The target is a TfoX/Sxy family protein from Actinomycetota, possibly a single domain of it: MAYDEKLADRVREELGARKNIDEIKMFGGLCFTLNGNMACGVRKDGLLVRVAVDEFEQLLKQPGAHTMDMMAGRTPKGFIVVDGASVSTKPTLKKWVARGVAMAAAMPPKAKGKAKVKKKK

The starting binder is a nanobody: EVQLAESGGGLVEPGGSLRLSCAASGRKKKEIWVGWGRQAPGKQRELVATITLGGSINYVDSVKGRFTISRDNAKNTVYLQMNSLKPEDTAVYYCNANLLMRRLNLDFSWGQGTQVTVSS

Predicted complex (target, then binder):
């Protein structure tokens, strides 16, 4: 997997025992969803965070924040990448993770598909 | 808004083949990519194969050369041809759409899943 596993462990700590958190392995990263909505993700280069579109430009001014690269030249304004160095302390990581969680929590829940079809027969 | 319906799962012997289908409906928004994920018992869900609107394809290394993703835009259907199946491929397979919402906001939509069991 091409993502920072130590950062992923730190994100798991910040998420704690919250219910309805799921992890999805993706190409180039690990995605954390709340109620089926992406809250944040861990890449090799840092932390991907869901943000409010109207805060996008303001948040890009934060240390280590930059746009998410996208195929076909599109830049989603609902997401920001923060370099690993800029979330190296617990308070800075906590702040960014909480922002993504708050965004996901405010969204309508999504059907995640049946990950467990009565997994115990 | 997007509804995804998977079909084509089942029980198959090692070395066998299955073809999964994913029909999409209710879709009026742009897509970035469509694909398949899977979740084995006790494991994280993982993306397996994706195809973008522009036709770029990615596979996880464990299925390269065995699985082929394709799309029929006229039918709004995405297929996963699975050949040379192994017990390790046993999982619930989910169709996935990554929708580009208004203001370039990404989101994920998953179907209900279809069980694939490869029994030795």
């Amino acid at each position: 997997m091409a993502y920072d596993e130590k950062l992923a462990d730190r994100v798991r700590e910040e998420l704690g025992a919250r219910k309805n958190i799921d992890e999805i392995k993706m190409f180039g990263g690990l995605c954390f969803t709340l109620n089926g909505n992406m809250a944040c993700g861990v890449r090799k280069d840092g932390l991907l965070v869901r943000v409010a579109v109207d805060e996008f430009e303001q948040l890009l001014k934060q240390p280590g924040a930059h746009t998410m690269d996208m195929m076909a030249g599109r830049t989603p304004k609902g997401f920001i990448v923060v370099d690993g160095a800029s979330v190296s302390t617990k308070p800075t990581l906590k702040k960014w993770v909480a922002r993504g969680v708050a965004m996901a929590a405010a969204m309508p829940p999504k059907a995640k598909g049946k990950a467990k079809v009565k997994k115990k027969k | 808004e997007v509804q995804l319906a998977e079909s084509g799962g089942g029980l198959v012997e090692p070395g066998g083949s299955l073809r999964l289908s994913c029909a999409a409906s209710g879709r009026k928004k742009k897509e970035i990519w469509v694909g398949w994920g899977r979740q084995a018992p006790g494991k994280q869900r993982e993306l397996v194969a994706t195809i973008t609107l522009g036709g770029s394809i990615n596979y996880v290394d464990s299925v390269k050369g065995r699985f082929t993703i394709s799309r029929d835009n006229a039918k709004n259907t995405v297929y996963l041809q699975m050949n040379s199946l192994k017990p390790e491929d046993t999982a619930v397979y989910y169709c996935n759409a990554n929708l580009l919402m208004r203001r370039l906001n990404l989101d994920f939509s998953w179907g209900q899943g279809t069980q694939v069991t490869v029994s030795s």

Residues are numbered sequentially along each chain, without an antibody numbering scheme. The site takes in the target's E23–M26 strand and neighbouring F27, a surface bearing M38, R50 and V53, the loop running from M68 toward F79, and a lysine-rich tail. The binder's framework lies along the strand, CDR2 meets F27, and CDR3 reaches across much of the rest. Nothing here is measured: every structure and effect is predicted. Each mutant is compared with the baseline, the best design up to that point.

L106M replaces a CDR3 leucine that rests against target M68 and F79 and hydrogen-bonds through its backbone to target R50. Predicted affinity is higher, and this mutant becomes the baseline. The methionine lies against target M26 and M38 instead, while binder D107 gains a hydrogen bond to the M38 backbone. A flexible, unbranched side chain probably fits this methionine-rich surface more easily.

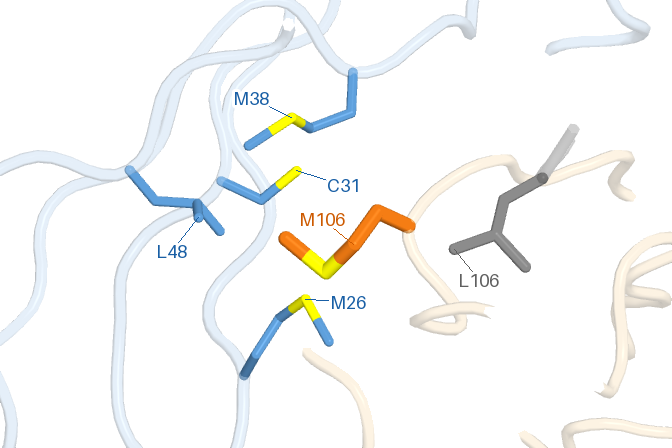
L106M near target M26 and M38, with the earlier binder laid onto the new pose; old side chains are gray, new ones orange and target residues blue. These views use one predicted model apiece and draw its polar contacts as dashes; a bond that most other predictions lack is treated as absent in the text.

T50F, M106F, D107P and F108R come together. Binder T50 touches target F27, M106 and F108 share target M26, and D107 forms a salt bridge with target R50. Computed binding goes down sharply, and no reliable complex emerges. Removing the salt bridge and putting a charge on a hydrophobic patch are both plausible costs, but they cannot be separated.

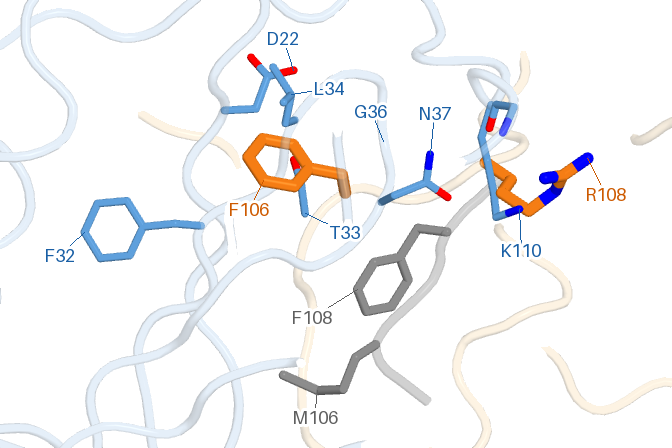
M106F and F108R, overlaid on the baseline pose near target L34, G36 and K110.

R102P changes a CDR3 arginine that only grazes target R74. The substitution is predicted to be strongly deleterious, leaving the binder's placement uncertain. So faint a contact cannot explain this; proline may restrict the shapes open to this version of the loop.

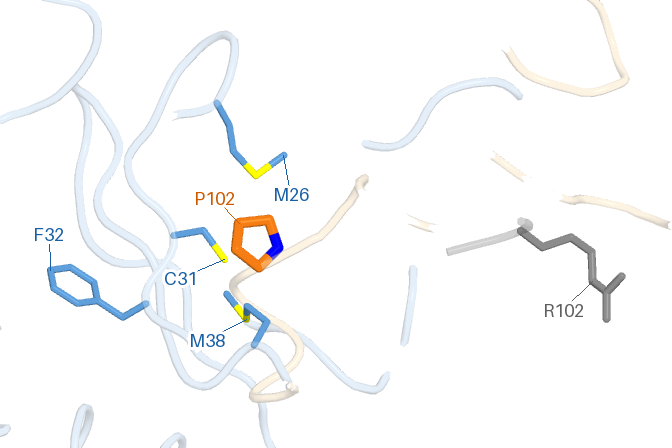
R102P, overlaid on the baseline pose near target M26, C31 and M38.

L100M alters a CDR3 leucine with no consistent target contact. Predicted affinity decreases, and again the binding mode is unresolved. The contacts offer no explanation.

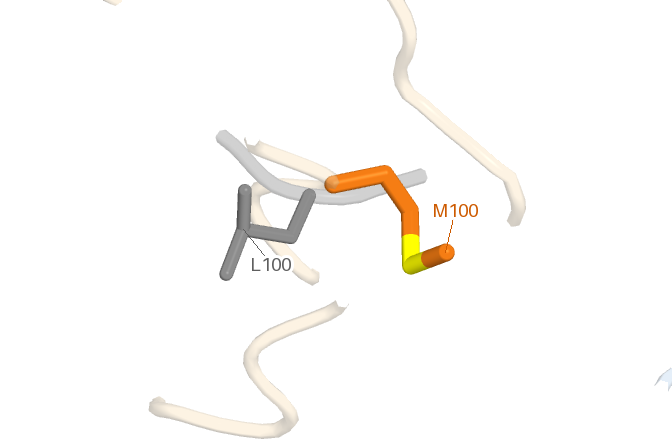
L100M, with no target residue close enough to draw.

The next mutant combines T50P, R102N, L104W and S109R. Binder T50 and L104 lean on target F27 and M70, respectively, while R102 and S109 are peripheral. Predicted affinity is much lower, with no dependable pose. Proline could disturb the CDR2 strand, though any of the four might be responsible.

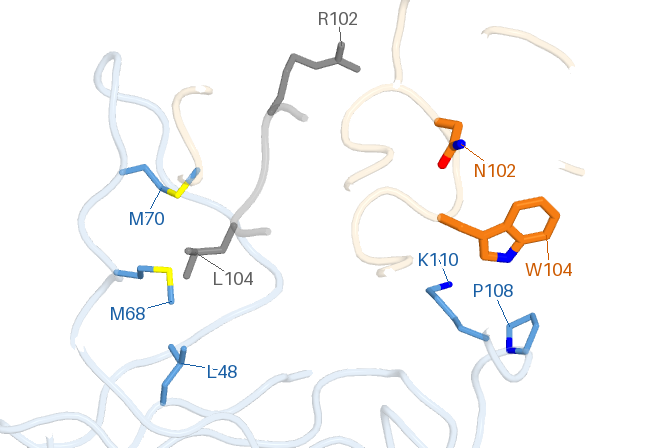
L104W and R102N, overlaid on the baseline pose near target M68 and M70.

In T50V, Y59F, D107N and S109E, binder T50 and, faintly, Y59 start out touching target F27. D107 pairs with target R50, and S109 skims the tail. Computed binding falls steeply, and the complex is poorly defined. Neutralizing D107 may contribute, but that change is not isolated.

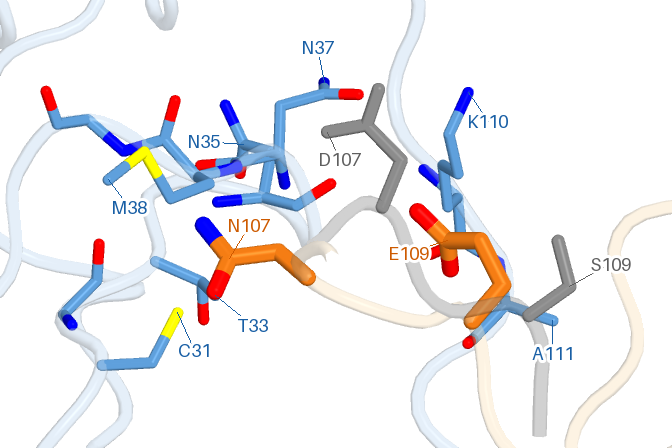
D107N and S109E, overlaid on the baseline pose near target M38, K110 and A111.

Y59V, R102E, L104P and D107G replace two marginal binder residues, the leucine on target M70 and the aspartate paired with target R50. The set is predicted to be highly deleterious and yields no trustworthy placement. Adding both proline and glycine may change the backbone preferences of CDR3. The baseline still carries only L106M.

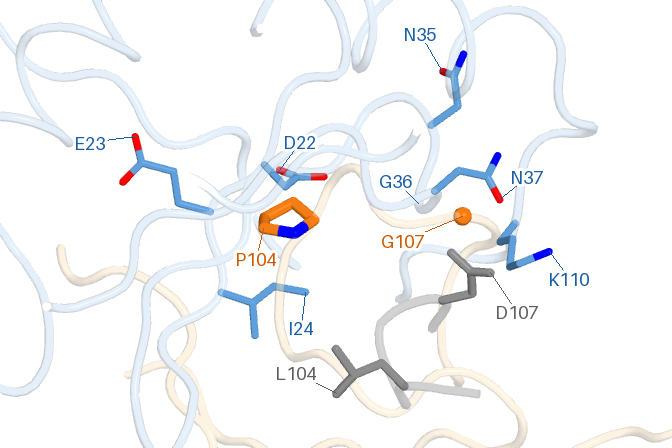
D107G and L104P, overlaid on the baseline pose near target I24, G36 and K110.

T50I, L104D, F108L and S109I follow. Binder T50 contacts target F27, L104 contacts M70, F108 covers I24 and M26 with a backbone bond to G36, and S109 brushes the tail. Predicted affinity increases greatly, and all four enter the baseline.

The binder settles into a shifted pose. Its D104 makes backbone-to-backbone hydrogen bonds with target K77 and G78, and its L108 keeps target M26 while bonding through the backbone to target K110. Binder I50 stays on F27, I109 remains peripheral, and M106 leaves M26 and M38. A new anchor on the K77 loop and a more hydrophobic partner for F27 could both help, but the credit belongs to the group.

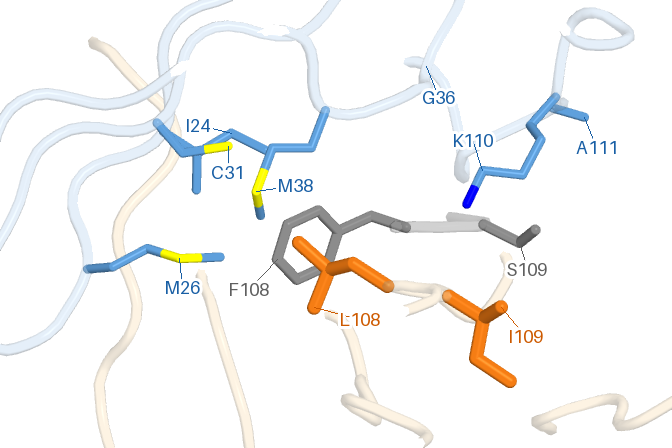
F108L and S109I near target I24, M26, M38 and K110.

I32L, N58S, Y59F and D104I are tried on this baseline. Binder I32 has no stable contact, N58 and more weakly Y59 meet target F27, and D104 holds the K77 loop. Computed binding goes down a long way. The pose moves, and I104 no longer engages the target. Its branched side chain may disfavor the backbone pairing, although the other substitutions cloud that reading.

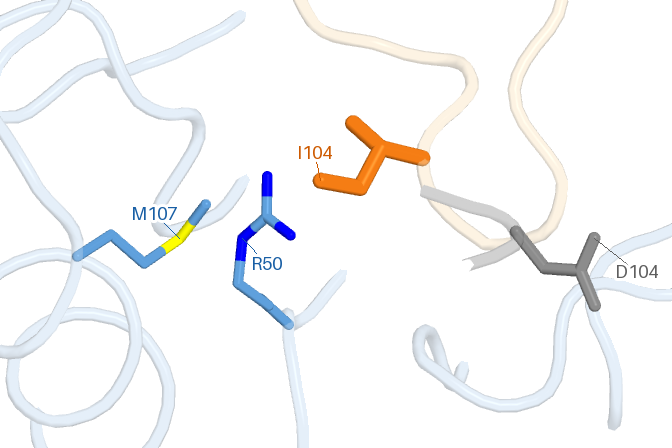
D104I near target R50 and M107, with the earlier binder laid onto the new pose.

R103F replaces a CDR3 arginine at the edge of target V53. Predicted affinity is far lower. The phenylalanine finds no lasting partner, the binder shifts, and hydrogen bonds from binder N105 to target R50 and binder L108 to target K110 disappear. With the acidic target D54 nearby, this position probably suits a positive charge better than an aromatic ring.

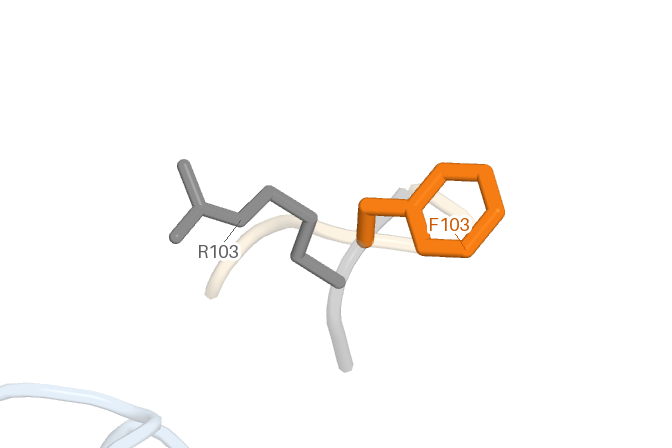
R103F, with no target residue close enough to draw.

D104W changes only the binder residue paired with target K77 and G78. It is predicted to be deleterious. Tryptophan gives up those backbone bonds and merely brushes target F79, suggesting that its ring is too bulky for a close approach to the loop.

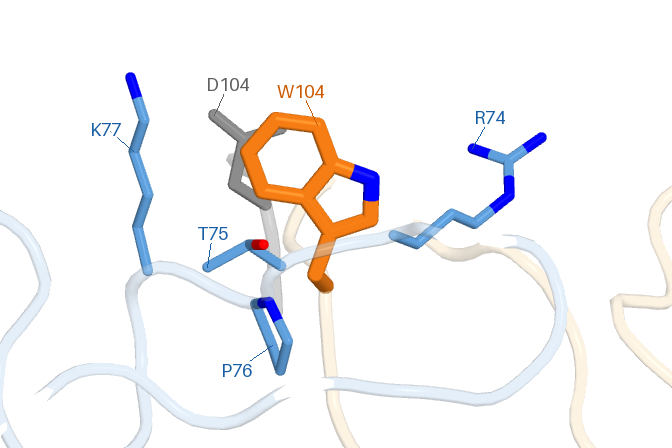
D104W near target R74, T75, P76 and K77.

N58Y, Y59R, L100K and L108M alter the binder's contacts with target F27 (N58, and marginally Y59), R74 (L100), and M26 and K110 (L108). Predicted affinity decreases severely, and no clear pose remains. A lysine beside target R74 could be repelled, but the cause is unresolved.

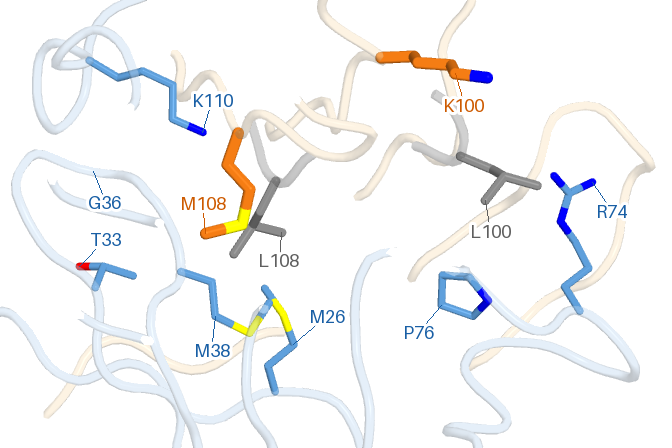
L108M and L100K near target M26, M38 and R74.

N58K and L108M form a smaller set, again changing binder residues that lie on target F27 and M26. Computed binding goes up, and both are kept in the baseline. Binder K58 stays against F27, presumably through its aliphatic stem, and M108 spans M26 and M38. Binder V60 also reaches F27, and R103 gains a salt bridge with target D54. Fuller hydrophobic coverage is a likely reason, though neither substitution is tested alone.

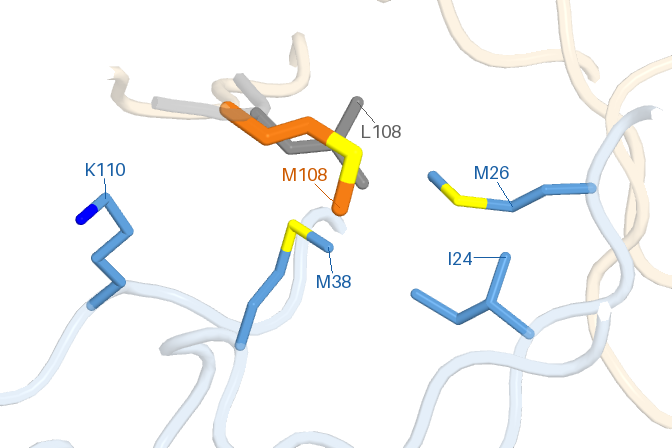
L108M near target I24, M26, M38 and K110.

K30E reverses a CDR1 charge that sits close to the positive target R74. The substitution is predicted to be neutral and is not adopted. A salt bridge does form, but such a pair may gain little if water already screens the charges.

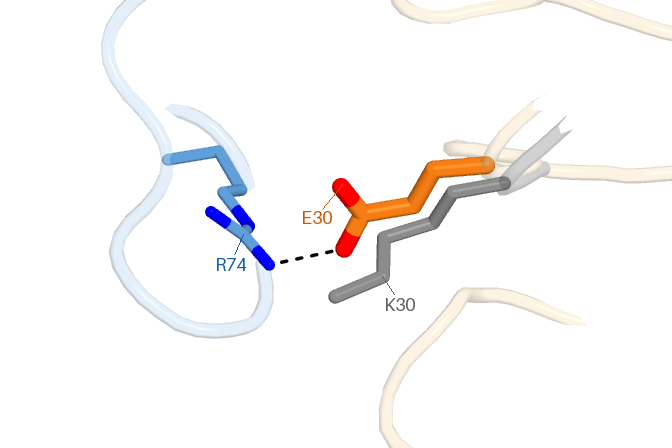
K30E near target R74.

D104S shortens the binder side chain that lies against target K77, where its backbone also bonds. Predicted affinity is essentially unchanged, so D104 stays. Serine preserves both interactions, which suggests that the backbone pairing matters more than the negative charge.

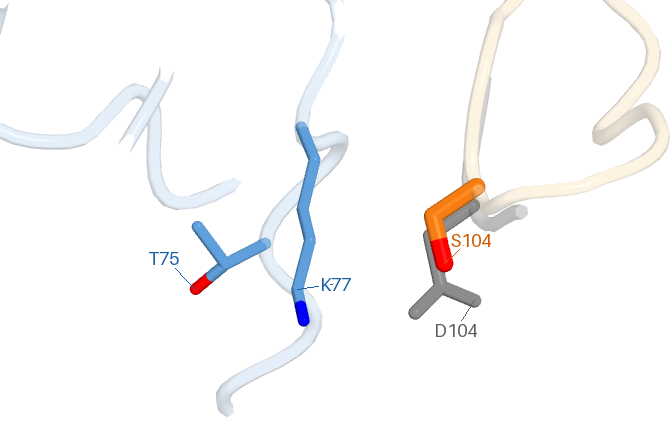
D104S near target T75 and K77.

I50K swaps out the CDR2 isoleucine resting on target F27. Predicted affinity is lower. Lysine still reaches the ring, but binder M108 loses target M38. Partly burying a charge on this nonpolar surface is the likely penalty.

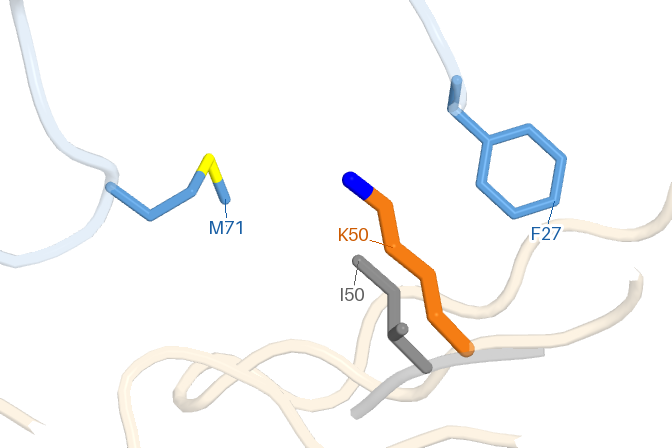
I50K near target F27 and M71.

L100M and R102P return as a pair, with binder L100 now just grazing target R74 and R102 making no regular contact. Computed binding holds steady, and the baseline is retained. M100 settles against R74 while P102 stays clear of the target. Each was deleterious alone on an earlier baseline, so their effects appear to depend on the surrounding sequence and pose.

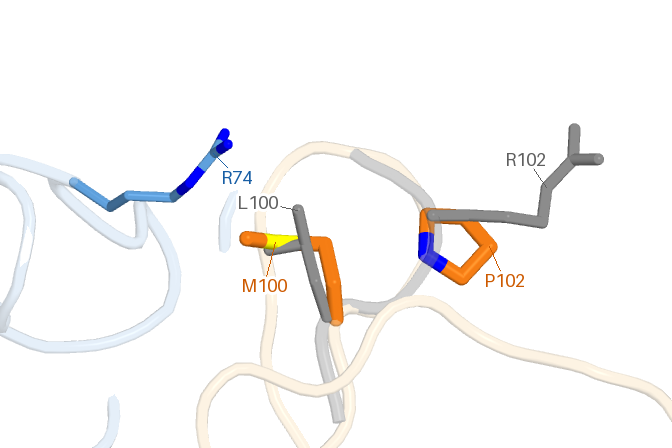
L100M and R102P near target R74.

K58I, D104L, N105V and D107N replace binder residues that contact target F27, K77, V53 and K110, respectively, the last through a salt bridge. Predicted affinity decreases. Binder I58 keeps F27 and L104 keeps the backbone bond to K77, but V105 has only a slight hold, N107 makes a hydrogen bond in place of the salt bridge, and R103 loses target V53 and D54. The lost charge pairs may account for the decline.

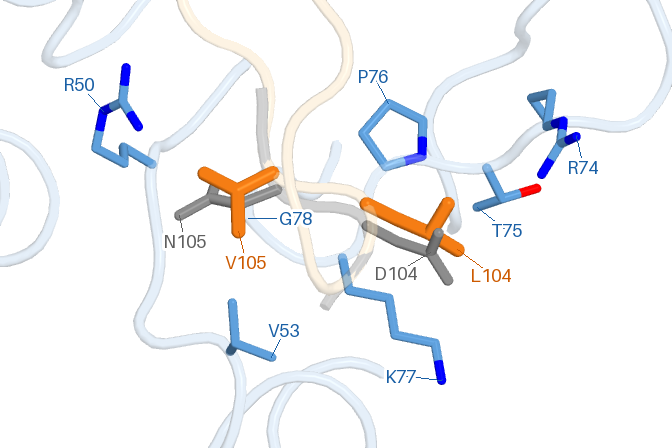
D104L and N105V near target R50, V53 and K77.

The best design overall is the baseline reached with N58K and L108M. Relative to the start it carries T50I, N58K, L104D, L106M, F108M and S109I, with much higher predicted affinity and a confidently modelled interface: EVQLAESGGGLVEPGGSLRLSCAASGRKKKEIWVGWGRQAPGKQRELVAIITLGGSIKYVDSVKGRFTISRDNAKNTVYLQMNSLKPEDTAVYYCNANLLMRRDNMDMIWGQGTQVTVSS

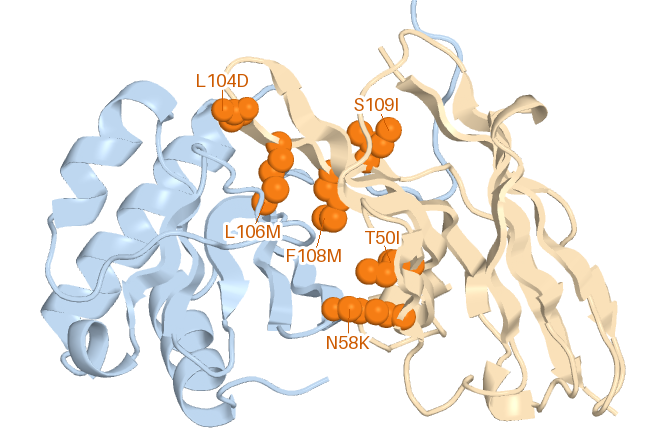
The final complex, with the target pale blue, the binder pale orange and side chains that differ from the start as orange spheres.

The predictions favor a binder that combines backbone pairing with nonpolar packing. Its framework residues R45 and L47 hydrogen-bond to the backbone of target K25, a feature of both the starting and final designs that no mutant probes directly. Around target F27 they favor a hydrophobic side chain such as isoleucine at binder position 50, supported by K58 and V60. Flexible methionines suit binder positions 106 and 108, the first ending up against target M68, P76 and F79 and the second across M26 and M38.

On the polar side, the predictions favor arginine at binder position 103, facing target D54, and a small residue such as aspartate or serine at 104, where the backbone pairs with target K77. Aspartate at binder position 107 pairs with target K110 and seems worth keeping, though it is never changed alone. The substitutions to avoid are an aromatic ring at 103, tryptophan at 104 and lysine at 50, while a salt bridge from binder position 30 to target R74 brings no predicted gain.